# Side-chain replacements in a minibinder against a ZPR1 zinc finger protein

The target is the ZPR1 zinc finger domain-containing protein from Hadesarchaea archaeon.

Target sequence: MREFRAPIERCPFCGSSGTCTFLGKIHDIPYFGETIESLVYCSACGFKHADIMHTEEKEPARYEFEITSSDDMSVRVVRSSTGVITIPTLGVTVYPGPASQGFVSNIEGVLNRISDAILMATKSAGEDEKREGEEKLRMIEEIKEGKRTAVIVISDERGLSAIIHPRAKRIPLKSVKPNGFQVHGNSRFHTE

Starting binder sequence: MLSFSEYLQKLSPEQREEAIRSFLEDAKRKAERLGLSPSGPSKLVPVKENGRETYEVVFLDRR

This is the structural model for those sequences.
Amino acid sequence: MREFRAPIERCPFCGSSGTCTFLGKIHDIPYFGETIESLVYCSACGFKHADIMHTEEKEPARYEFEITSSDDMSVRVVRSSTGVITIPTLGVTVYPGPASQGFVSNIEGVLNRISDAILMATKSAGEDEKREGEEKLRMIEEIKEGKRTAVIVISDERGLSAIIHPRAKRIPLKSVKPNGFQVHGNSRFHTE
Amino acid sequence: MLSFSEYLQKLSPEQREEAIRSFLEDAKRKAERLGLSPSGPSKLVPVKENGRETYEVVFLDRR
């Protein structure tokens, strides 16, 4: 396994000297290429920030994958801090917010994350919205058990997200961004 | 150097509500440019990652 670390002169959050480290884990991902799972950690203040980087420039892309059995729970997923996750049959979209972090996970981990997000989103909702959230949570459990199929979609304007499986469909996105506005709240440590 | 959460906490309650609403509207427009069509309510949802609280926007479309 390939891994590296480098000191950061000052923590981007607390400014402490000599306490901040960049950690990189290098993943060789079939068809997606060499991917770096990064973590910045400061031992003085406990600051941590994870994201996804790539050694090659990527183009905006969408990945679509049909979940058809419980075996699909282990399918690898890479989501950068700009990856938008949608499950159309559930009517759920999770858009990364300010300072959102990237991760390497699998379909089950993503579904668990979506369930947590639905639960939090409906915690103080009215009865109709809460009931719809509970139905979506039940559907997610059925998907995890292989009793319900669904399509999961990850759209990423930086092209740093992917679903890694032969049945995943990659669709290049038309250029949508980059010029007239900024999507920064979820990108990093506010160092740029 | 402020996180979004820390930025919001420096605002008055009225300013905070406006900032959140503006962010949700912007997230909806960005989702539409990605070819998505969220139509249901949207919420800014706290998420704890690596000991830090961040936020995500969750759209729950009607069935």
């Amino acid at each position: 396994m390939r891994e590296f670390r480098a000191p950061i002169e000052r923590c981007p959050f607390c400014g402490s000297s000599g306490t901040c480290t960049f950690l990189g884990k290098i993943h060789d991902i079939p068809y997606f290429g060499e991917t770096i799972e990064s973590l910045v950690y400061c031992s003085a203040c406990g600051f941590k920030h994870a994201d996804i980087m790539h050694t090659e420039e990527k183009e905006p892309a969408r990945y679509e994958f049909e979940i058809t059995s419980s075996d699909d729970m282990s399918v690898r997923v890479v989501r950068s801090s700009t990856g938008v996750i949608t499950i159309p049959t559930l009517g759920v979209t999770v858009y990364p917010g300010p300072a959102s972090q990237g991760f390497v996970s699998n379909i089950e981990g993503v579904l668990n994350r979506i369930s947590d997000a639905i639960l939090m989103a409906t915690k103080s909702a009215g009865e109709d919205e809460k009931r719809e959230g509970e139905e979506k949570l039940r559907m997610i459990e059925e998907i995890k058990e292989g009793k319900r199929t669904a399509v999961i979609v990850i759209s990423d304007e930086r092209g740093l997200s992917a679903i890694i499986h032969p049945r995943a469909k990659r669709i290049p996105l038309k250029s949508v961004k980059p010029n007239g506005f900024q999507v920064h709240g979820n990108s990093r440590f506010h160092t740029e | 150097m402020l996180s979004f959460s820390e930025y919001l906490q420096k605002l008055s309650p009225e300013q905070r509500e406006e900032a959140i609403r503006s962010f949700l509207e912007d997230a909806k427009r960005k989702a539409e440019r990605l070819g998505l069509s969220p139509s249901g309510p949207s919420k800014l949802v706290p998420v704890k990652e690596n000991g830090r609280e961040t936020y995500e926007v969750v759209f729950l479309d009607r069935r």

Every structure and outcome described here is computed, and none has been measured.

## Mutant 1: Leu36→Phe, Tyr55→Ile, Arg62→Lys

The binder receives Leu36→Phe and Arg62→Lys in its loops and Tyr55→Ile in its second strand. This mutant scores below the starting design, which remains the running best. Neither can be placed reliably on the target, so contacts cannot explain the difference.

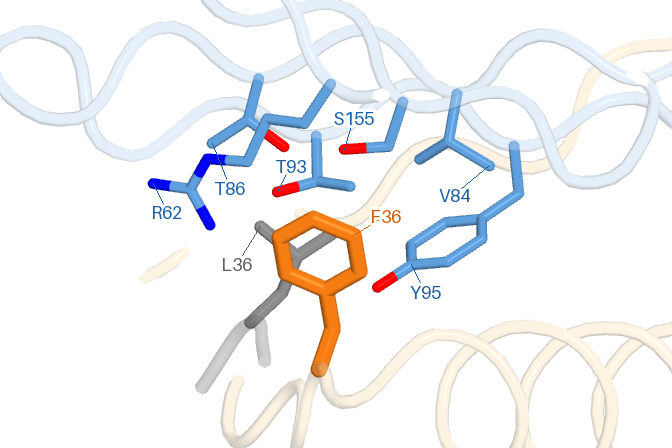
Binder Leu36→Phe near target Val84 and Thr86, with the old side chain gray, the new one orange and target residues blue. Dashes in these pictures mark polar contacts in a single prediction; the discussion ignores those that don't recur across predictions.

## Mutant 2: Lys30→Met, Arg33→Ile, Leu34→Ile

Lys30→Met, Arg33→Ile and Leu34→Ile, all in the binder's second helix, are together predicted to be damaging and are discarded. They remove two positive charges and add β-branched residues, which generally suit helices less well. With no dependable model of the complex, that is only a possible cause.

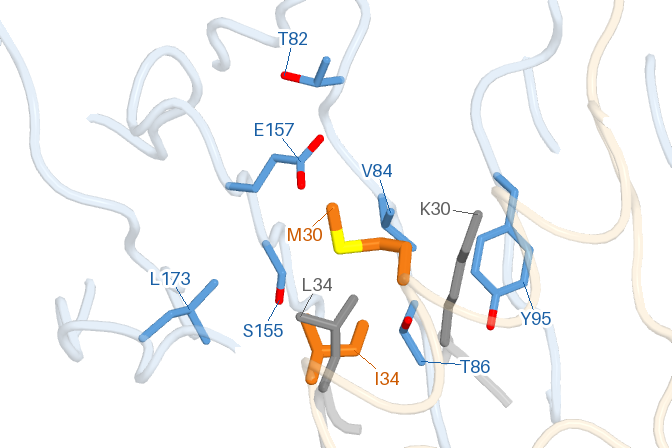
Binder Leu34→Ile and Lys30→Met with target Val84, Tyr95, Ser155 and Glu157.

## Mutant 3: Met1→His, Asn50→Gln

The binder loop replacements Met1→His and Asn50→Gln are predicted to be tolerated, leaving the score about unchanged. The binder's placement is still uncertain, and the starting design stays the running best.

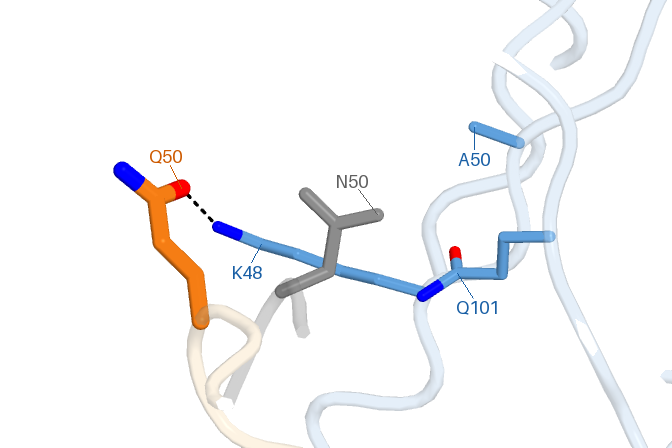
Binder Asn50→Gln with target Lys48, Ala50 and Gln101.

## Mutant 4: Leu34→Tyr, Glu49→Tyr

With Leu34→Tyr in the binder's second helix and Glu49→Tyr in its first strand, predicted binding is weaker. The added aromatic rings fail to establish a clear binding mode, and neither is kept.

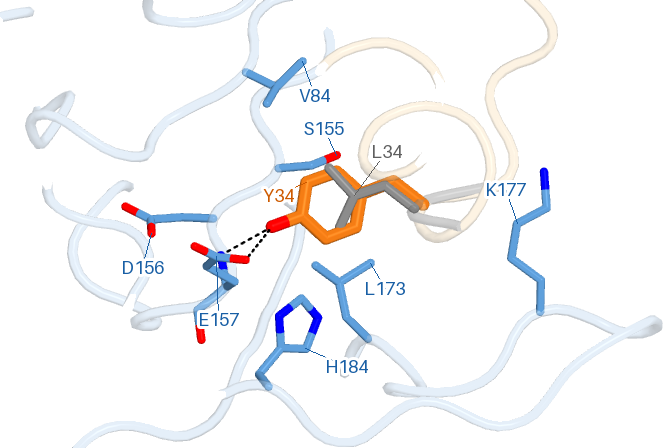
Binder Leu34→Tyr with target Val84, Ser155, Glu157 and Leu173.

## Mutant 5: Arg52→Leu, Phe59→Arg

Arg52→Leu and Phe59→Arg have a negative predicted effect and are dropped. Together they move a positive charge along the binder's second strand, but the complex remains too uncertain to assign either residue a partner.

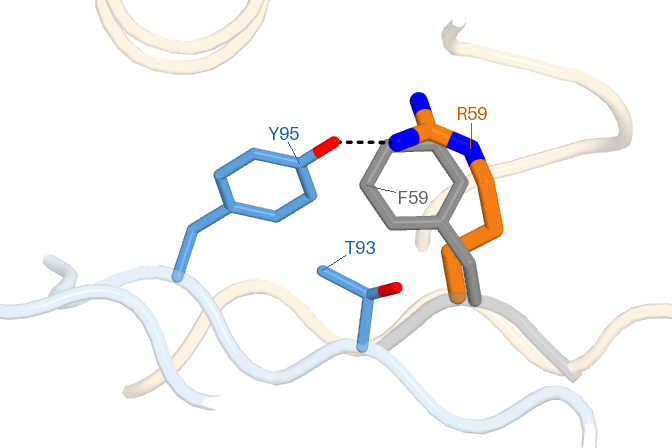
Binder Phe59→Arg with target Thr93 and Tyr95.

## Mutant 6: Ala27→Ile, Leu36→Gln

A binder carrying Ala27→Ile and Leu36→Gln is inferior by the score, so the running best stands. One replacement adds bulk to the second helix and the other makes a loop more polar. No trustworthy contacts are available to account for the loss.

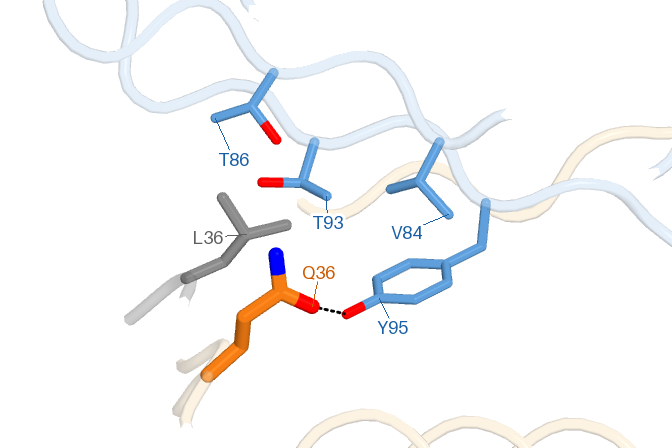
Binder Leu36→Gln with target Val84, Thr86, Thr93 and Tyr95.

## Mutant 7: Arg52→Phe, Phe59→Thr, Asp61→Tyr

Arg52→Phe and Phe59→Thr alter the binder's second strand, and Asp61→Tyr the loop after it. The mutant scores below the running best and is set aside. Its position on the target is unresolved, as is the cause of the decline.

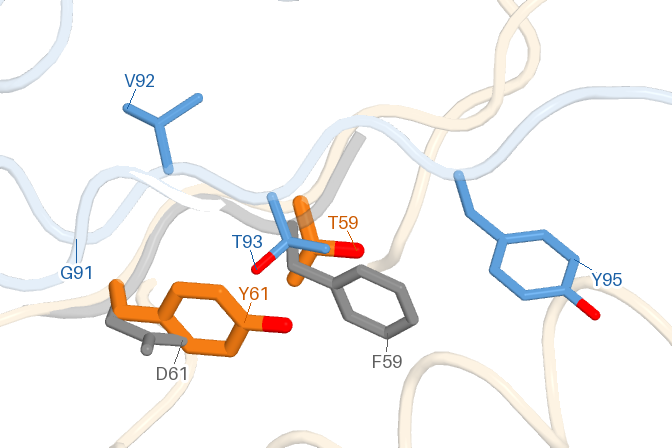
Binder Asp61→Tyr and Phe59→Thr with target Gly91, Val92, Thr93 and Tyr95.

## Mutant 8: Thr54→Ala, Glu56→Tyr

With Thr54→Ala and Glu56→Tyr in the binder's second strand, predicted binding is far stronger, and this mutant becomes the running best.

The binder now has a well-defined place on the target. Its Ala54 touches Ala99 in a target loop, while its Tyr56 lies against Val94 in a target strand and Ala117 in a target helix. An aromatic ring plausibly suits this nonpolar patch better than glutamate, whose charge is costly to remove from water. Because the replacements arrive together, neither can take sole credit.

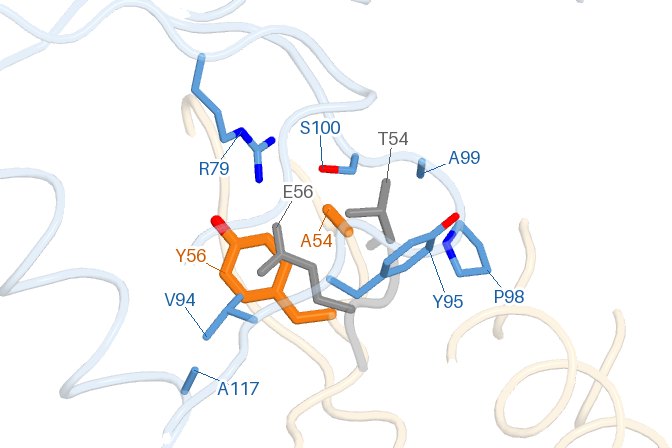
Binder Glu56→Tyr and Thr54→Ala with target Val94, Ala99 and Ala117.

## Mutant 9: Leu36→Asn

Leu36→Asn, in a binder loop, is predicted to be damaging and is not kept. Leucine rests against target Val84, whereas asparagine forms a hydrogen bond with target Thr86. The backbone of binder Gly35 also gains a hydrogen bond to target Arg62. These bonds apparently do not repay the lost nonpolar contact, perhaps because polar groups must give up bonds to water to form them.

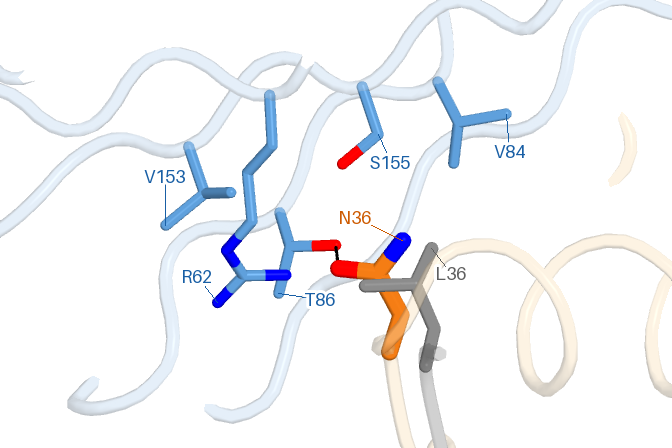
Binder Leu36→Asn with target Arg62, Val84 and Thr86.

## Mutant 10: Leu36→Gly, Ala54→Thr, Tyr56→Glu

Leu36→Gly is combined with the binder reversions Ala54→Thr and Tyr56→Glu. The result scores far below the running best and is discarded. The side chains that met target Val84, Ala99, Val94 and Ala117 are all changed, and the binding mode becomes uncertain again. This agrees with mutant 8, although the flexible glycine may contribute to the loss.

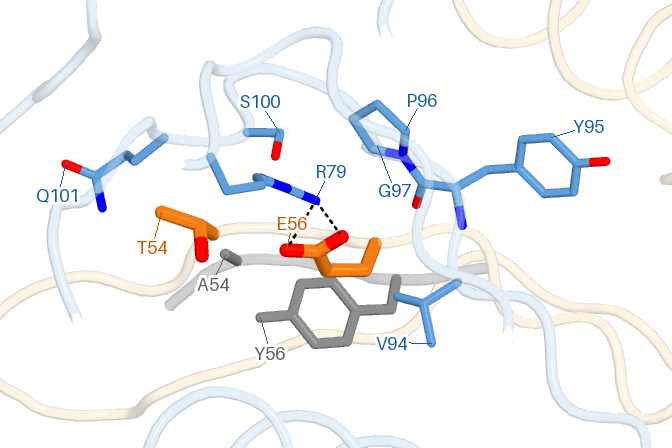
Binder Tyr56→Glu and Ala54→Thr with target Arg79, Val94 and Ser100.

## Mutant 11: Lys43→Arg, Tyr55→Trp

Lys43→Arg in the binder's first strand and Tyr55→Trp in its second are together predicted to be advantageous, giving a new running best.

Like lysine, arginine touches target Ala121 and hydrogen-bonds to its backbone, but it also forms a salt bridge with target Glu129. Tryptophan preserves tyrosine's contact with target Pro98 and the backbone pairing with target Gly97 and Pro98. Elsewhere, binder Arg63 gains a hydrogen bond to the backbone of target Thr89, and binder Ala54 leaves target Ala99. The salt bridge is a plausible source of the gain, but the larger ring may also help.

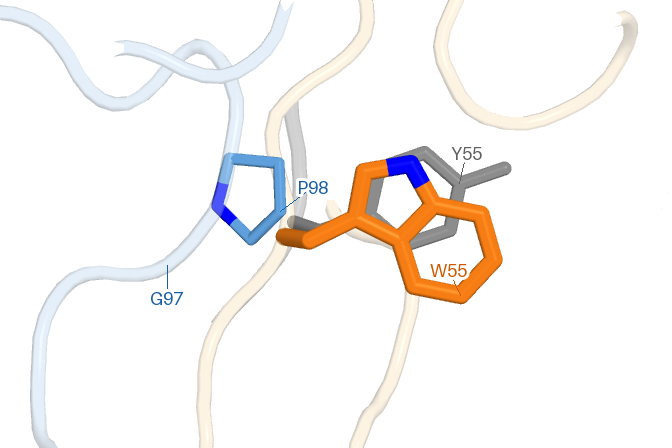
Binder Tyr55→Trp with target Gly97 and Pro98.

## Mutant 12: Val45→Ala, Glu49→Val

Val45→Ala and Glu49→Val, both in the binder's first strand, have a strongly negative predicted effect and are rejected. Val45 covers Met120 and Ala121 on a target helix. Glu49 forms a salt bridge with target Arg79 and hydrogen bonds with target Ser100 and Gln101. Alanine offers less nonpolar surface, and valine has no polar side-chain group. Either change could explain why the mutant cannot be placed with confidence.

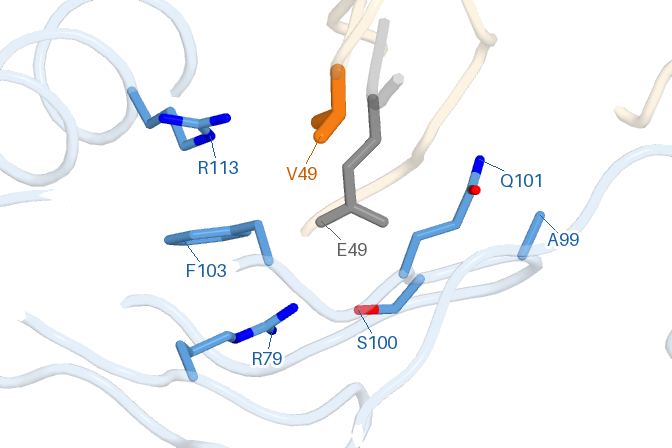
Binder Glu49→Val with target Arg79, Ser100, Gln101 and Arg113.

## Mutant 13: Leu36→Tyr, Arg43→Leu, Leu60→Arg

With Leu36→Tyr, Arg43→Leu and Leu60→Arg in the binder, predicted binding is far weaker, and the running best is unchanged. No reliable complex emerges. Leucine at 43 cannot keep the salt bridge to target Glu129, and tyrosine at 36 may fit poorly beside target Val84. Arginine at 60 brings positive charge to a strand position that contacted target Val92 and Lys136, inviting repulsion from the lysine. These possible costs cannot be separated.

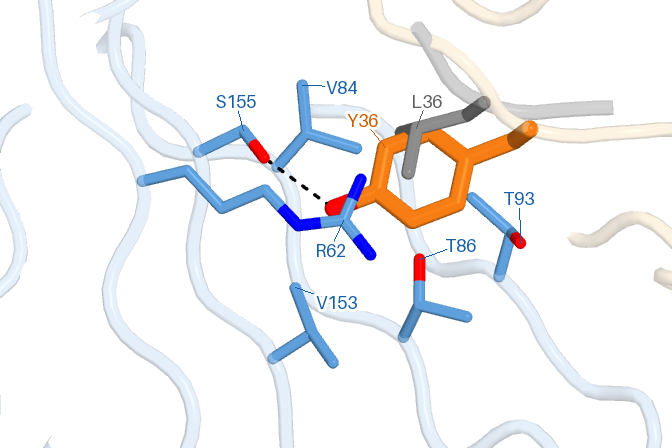
Binder Leu36→Tyr with target Val84, Thr86 and Thr93.

## Mutant 14: Arg52→Gln

Arg52→Gln, in the binder's second strand, is superior by the score and is carried forward.

Both side chains lie against target Lys48, but glutamine adds a hydrogen bond to the backbone of target Gly46. A neutral amide probably also relieves repulsion from the lysine. Nearby, binder Glu49 gains a salt bridge with target Arg113 and loses contact with target Ser100, which now bonds to the backbone of binder Trp55. Binder Asn50 loses its hydrogen bond to the backbone of target Gly102. The benefit thus belongs to one replacement, but may act partly through its neighbors.

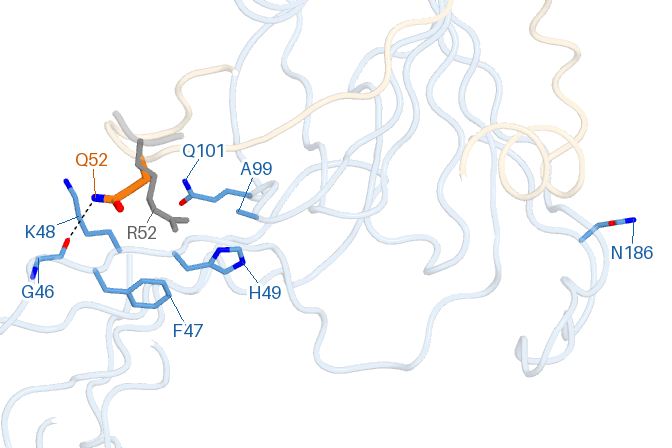
Binder Arg52→Gln with target Gly46, Phe47 and Lys48.

## Mutant 15: Pro46→Val

Pro46→Val, in the binder's first strand, is predicted to be severely damaging, so proline stays. Proline sits against target Met120, which valine only grazes. Binder Val47 gains contact with target Asp116 and Met120, and binder Trp55 with target Gly97. However, binder Glu49 loses its salt bridge to target Arg79 and its hydrogen bonds with target Gln101. Proline's restricted backbone may hold the strand in a shape that supports these polar interactions.

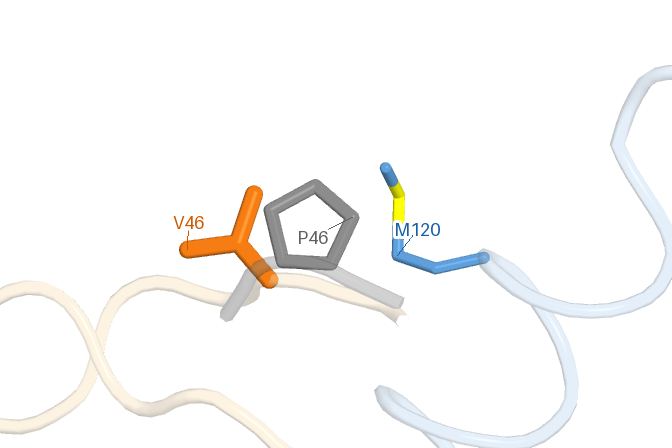
Binder Pro46→Val with target Met120.

## Mutant 16: Ala19→Val, Val47→Leu, Asp61→Arg

The binder receives Ala19→Val in its second helix, Val47→Leu in its first strand and Asp61→Arg in its terminal loop. This mutant scores above the running best and replaces it.

Position 19 makes no lasting contact before or after. Val47 also had no stable partner, but the longer leucine reaches target Asp116, Ala117 and Met120. Arg61 retains the backbone's bonds to target Gly91 and Lys136 and adds hydrogen bonds to the backbone of target Pro88 and Thr89. Binder Tyr56 exchanges target Ala117 for Pro96 and Arg79, hydrogen-bonding to the latter. Binder Glu49 loses its bridge to target Arg79, and binder Trp55 its bond to target Ser100. Greater reach at 47 and 61 may explain the gain, though neither is tested alone.

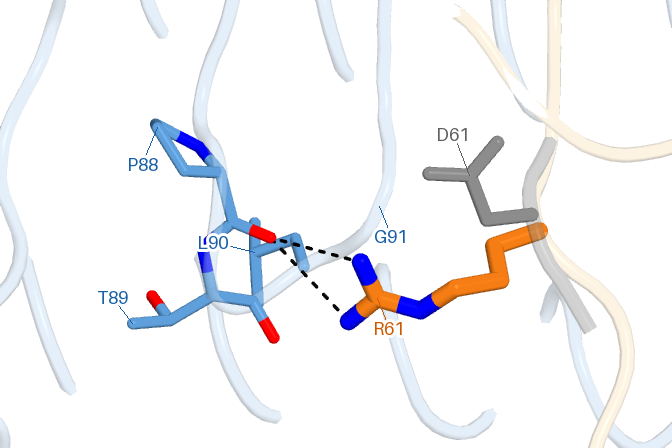
Binder Asp61→Arg with target Pro88, Thr89 and Gly91.

## Mutant 17: Ala27→Tyr, Leu60→Ala

Ala27→Tyr in the binder's second helix and Leu60→Ala in its second strand make predicted binding much weaker, and both are dropped. The mutant has no settled position on the target. Ala27 touched target Tyr95, where a large ring may not fit. Leu60 contacted target Val92, Ile118 and Lys136, where alanine may leave a gap. Crowding, lost packing or both could be responsible.

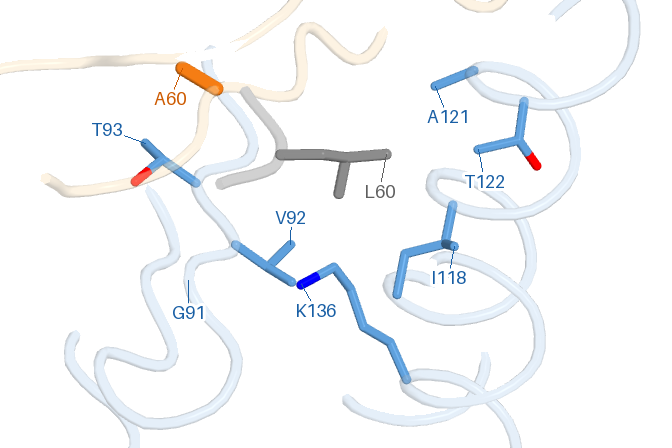
Binder Leu60→Ala, with the mutant laid onto the earlier design's pose, beside target Val92, Ile118 and Lys136.

## Mutant 18: Leu36→Asn, Gln52→Glu

A binder with Leu36→Asn and Gln52→Glu is far inferior by the score and is not kept. It shifts on the target, and position 36 loses target Val84 without finding a lasting substitute. Glutamine at 52 met target Gly46, Phe47 and Lys48, whereas glutamate lies against target Ala99, despite the attraction one might expect to the lysine. Binder Leu60, Arg61 and Arg62 lose contacts with target Ile118, Thr89 and Glu129, respectively. Since Leu36→Asn alone is damaging in mutant 9, the loss cannot be assigned to glutamate alone.

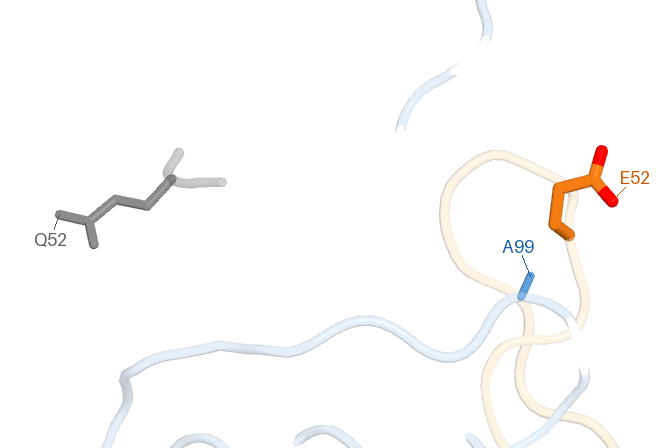
Binder Gln52→Glu, with the old binder laid onto the new pose, beside target Ala99.

## The overall best design

Mutant 16 is the overall best, scoring far above the start with a confidently predicted interface. It carries Ala19→Val, Lys43→Arg, Val47→Leu, Arg52→Gln, Thr54→Ala, Tyr55→Trp, Glu56→Tyr and Asp61→Arg.

Final binder sequence: MLSFSEYLQKLSPEQREEVIRSFLEDAKRKAERLGLSPSGPSRLVPLKENGQEAWYVVFLRRR

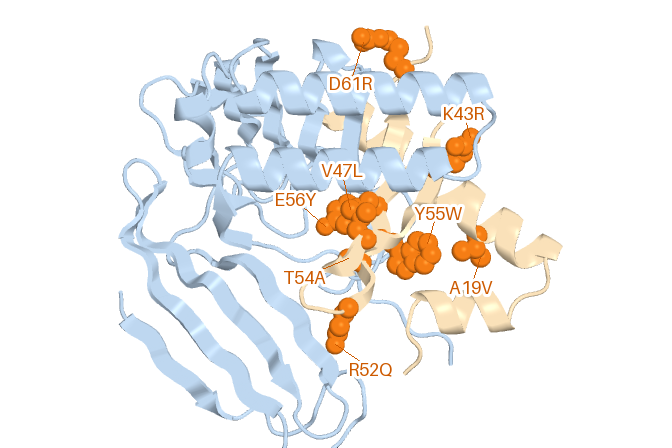
The whole final complex, with the target pale blue, the binder pale orange and side chains that differ from the start as orange spheres.

## What the predictions favor

The predictions favor a binder strand that pairs with the target's backbone: binder Trp55, Val57, Phe59 and the adjoining Arg61 hydrogen-bond along target Gly91 to Pro98. Around this pairing they favor aromatic residues at binder positions 55 and 56, with alanine at 54, and leucine at 60 against target Val92 and Ile118. Nonpolar binder Val45, Pro46 and Leu47 cover the target helix around Met120, while binder Leu36 covers target Val84.

The favored polar residues are binder Arg43 for target Glu129, binder Glu49 for target Gln101 and Arg113, neutral binder Gln52 beside target Lys48, and binder Arg61 for the backbone of target Pro88 and Thr89.

The clearest evidence comes from single replacements in the binder, which argue against asparagine at 36, valine in place of Pro46 and arginine at 52. Combined replacements suggest, less firmly, avoiding glutamate at 52 or 56, a large ring at 27, alanine at 45, nonpolar residues at 43 or 49, and a small or positively charged residue at 60.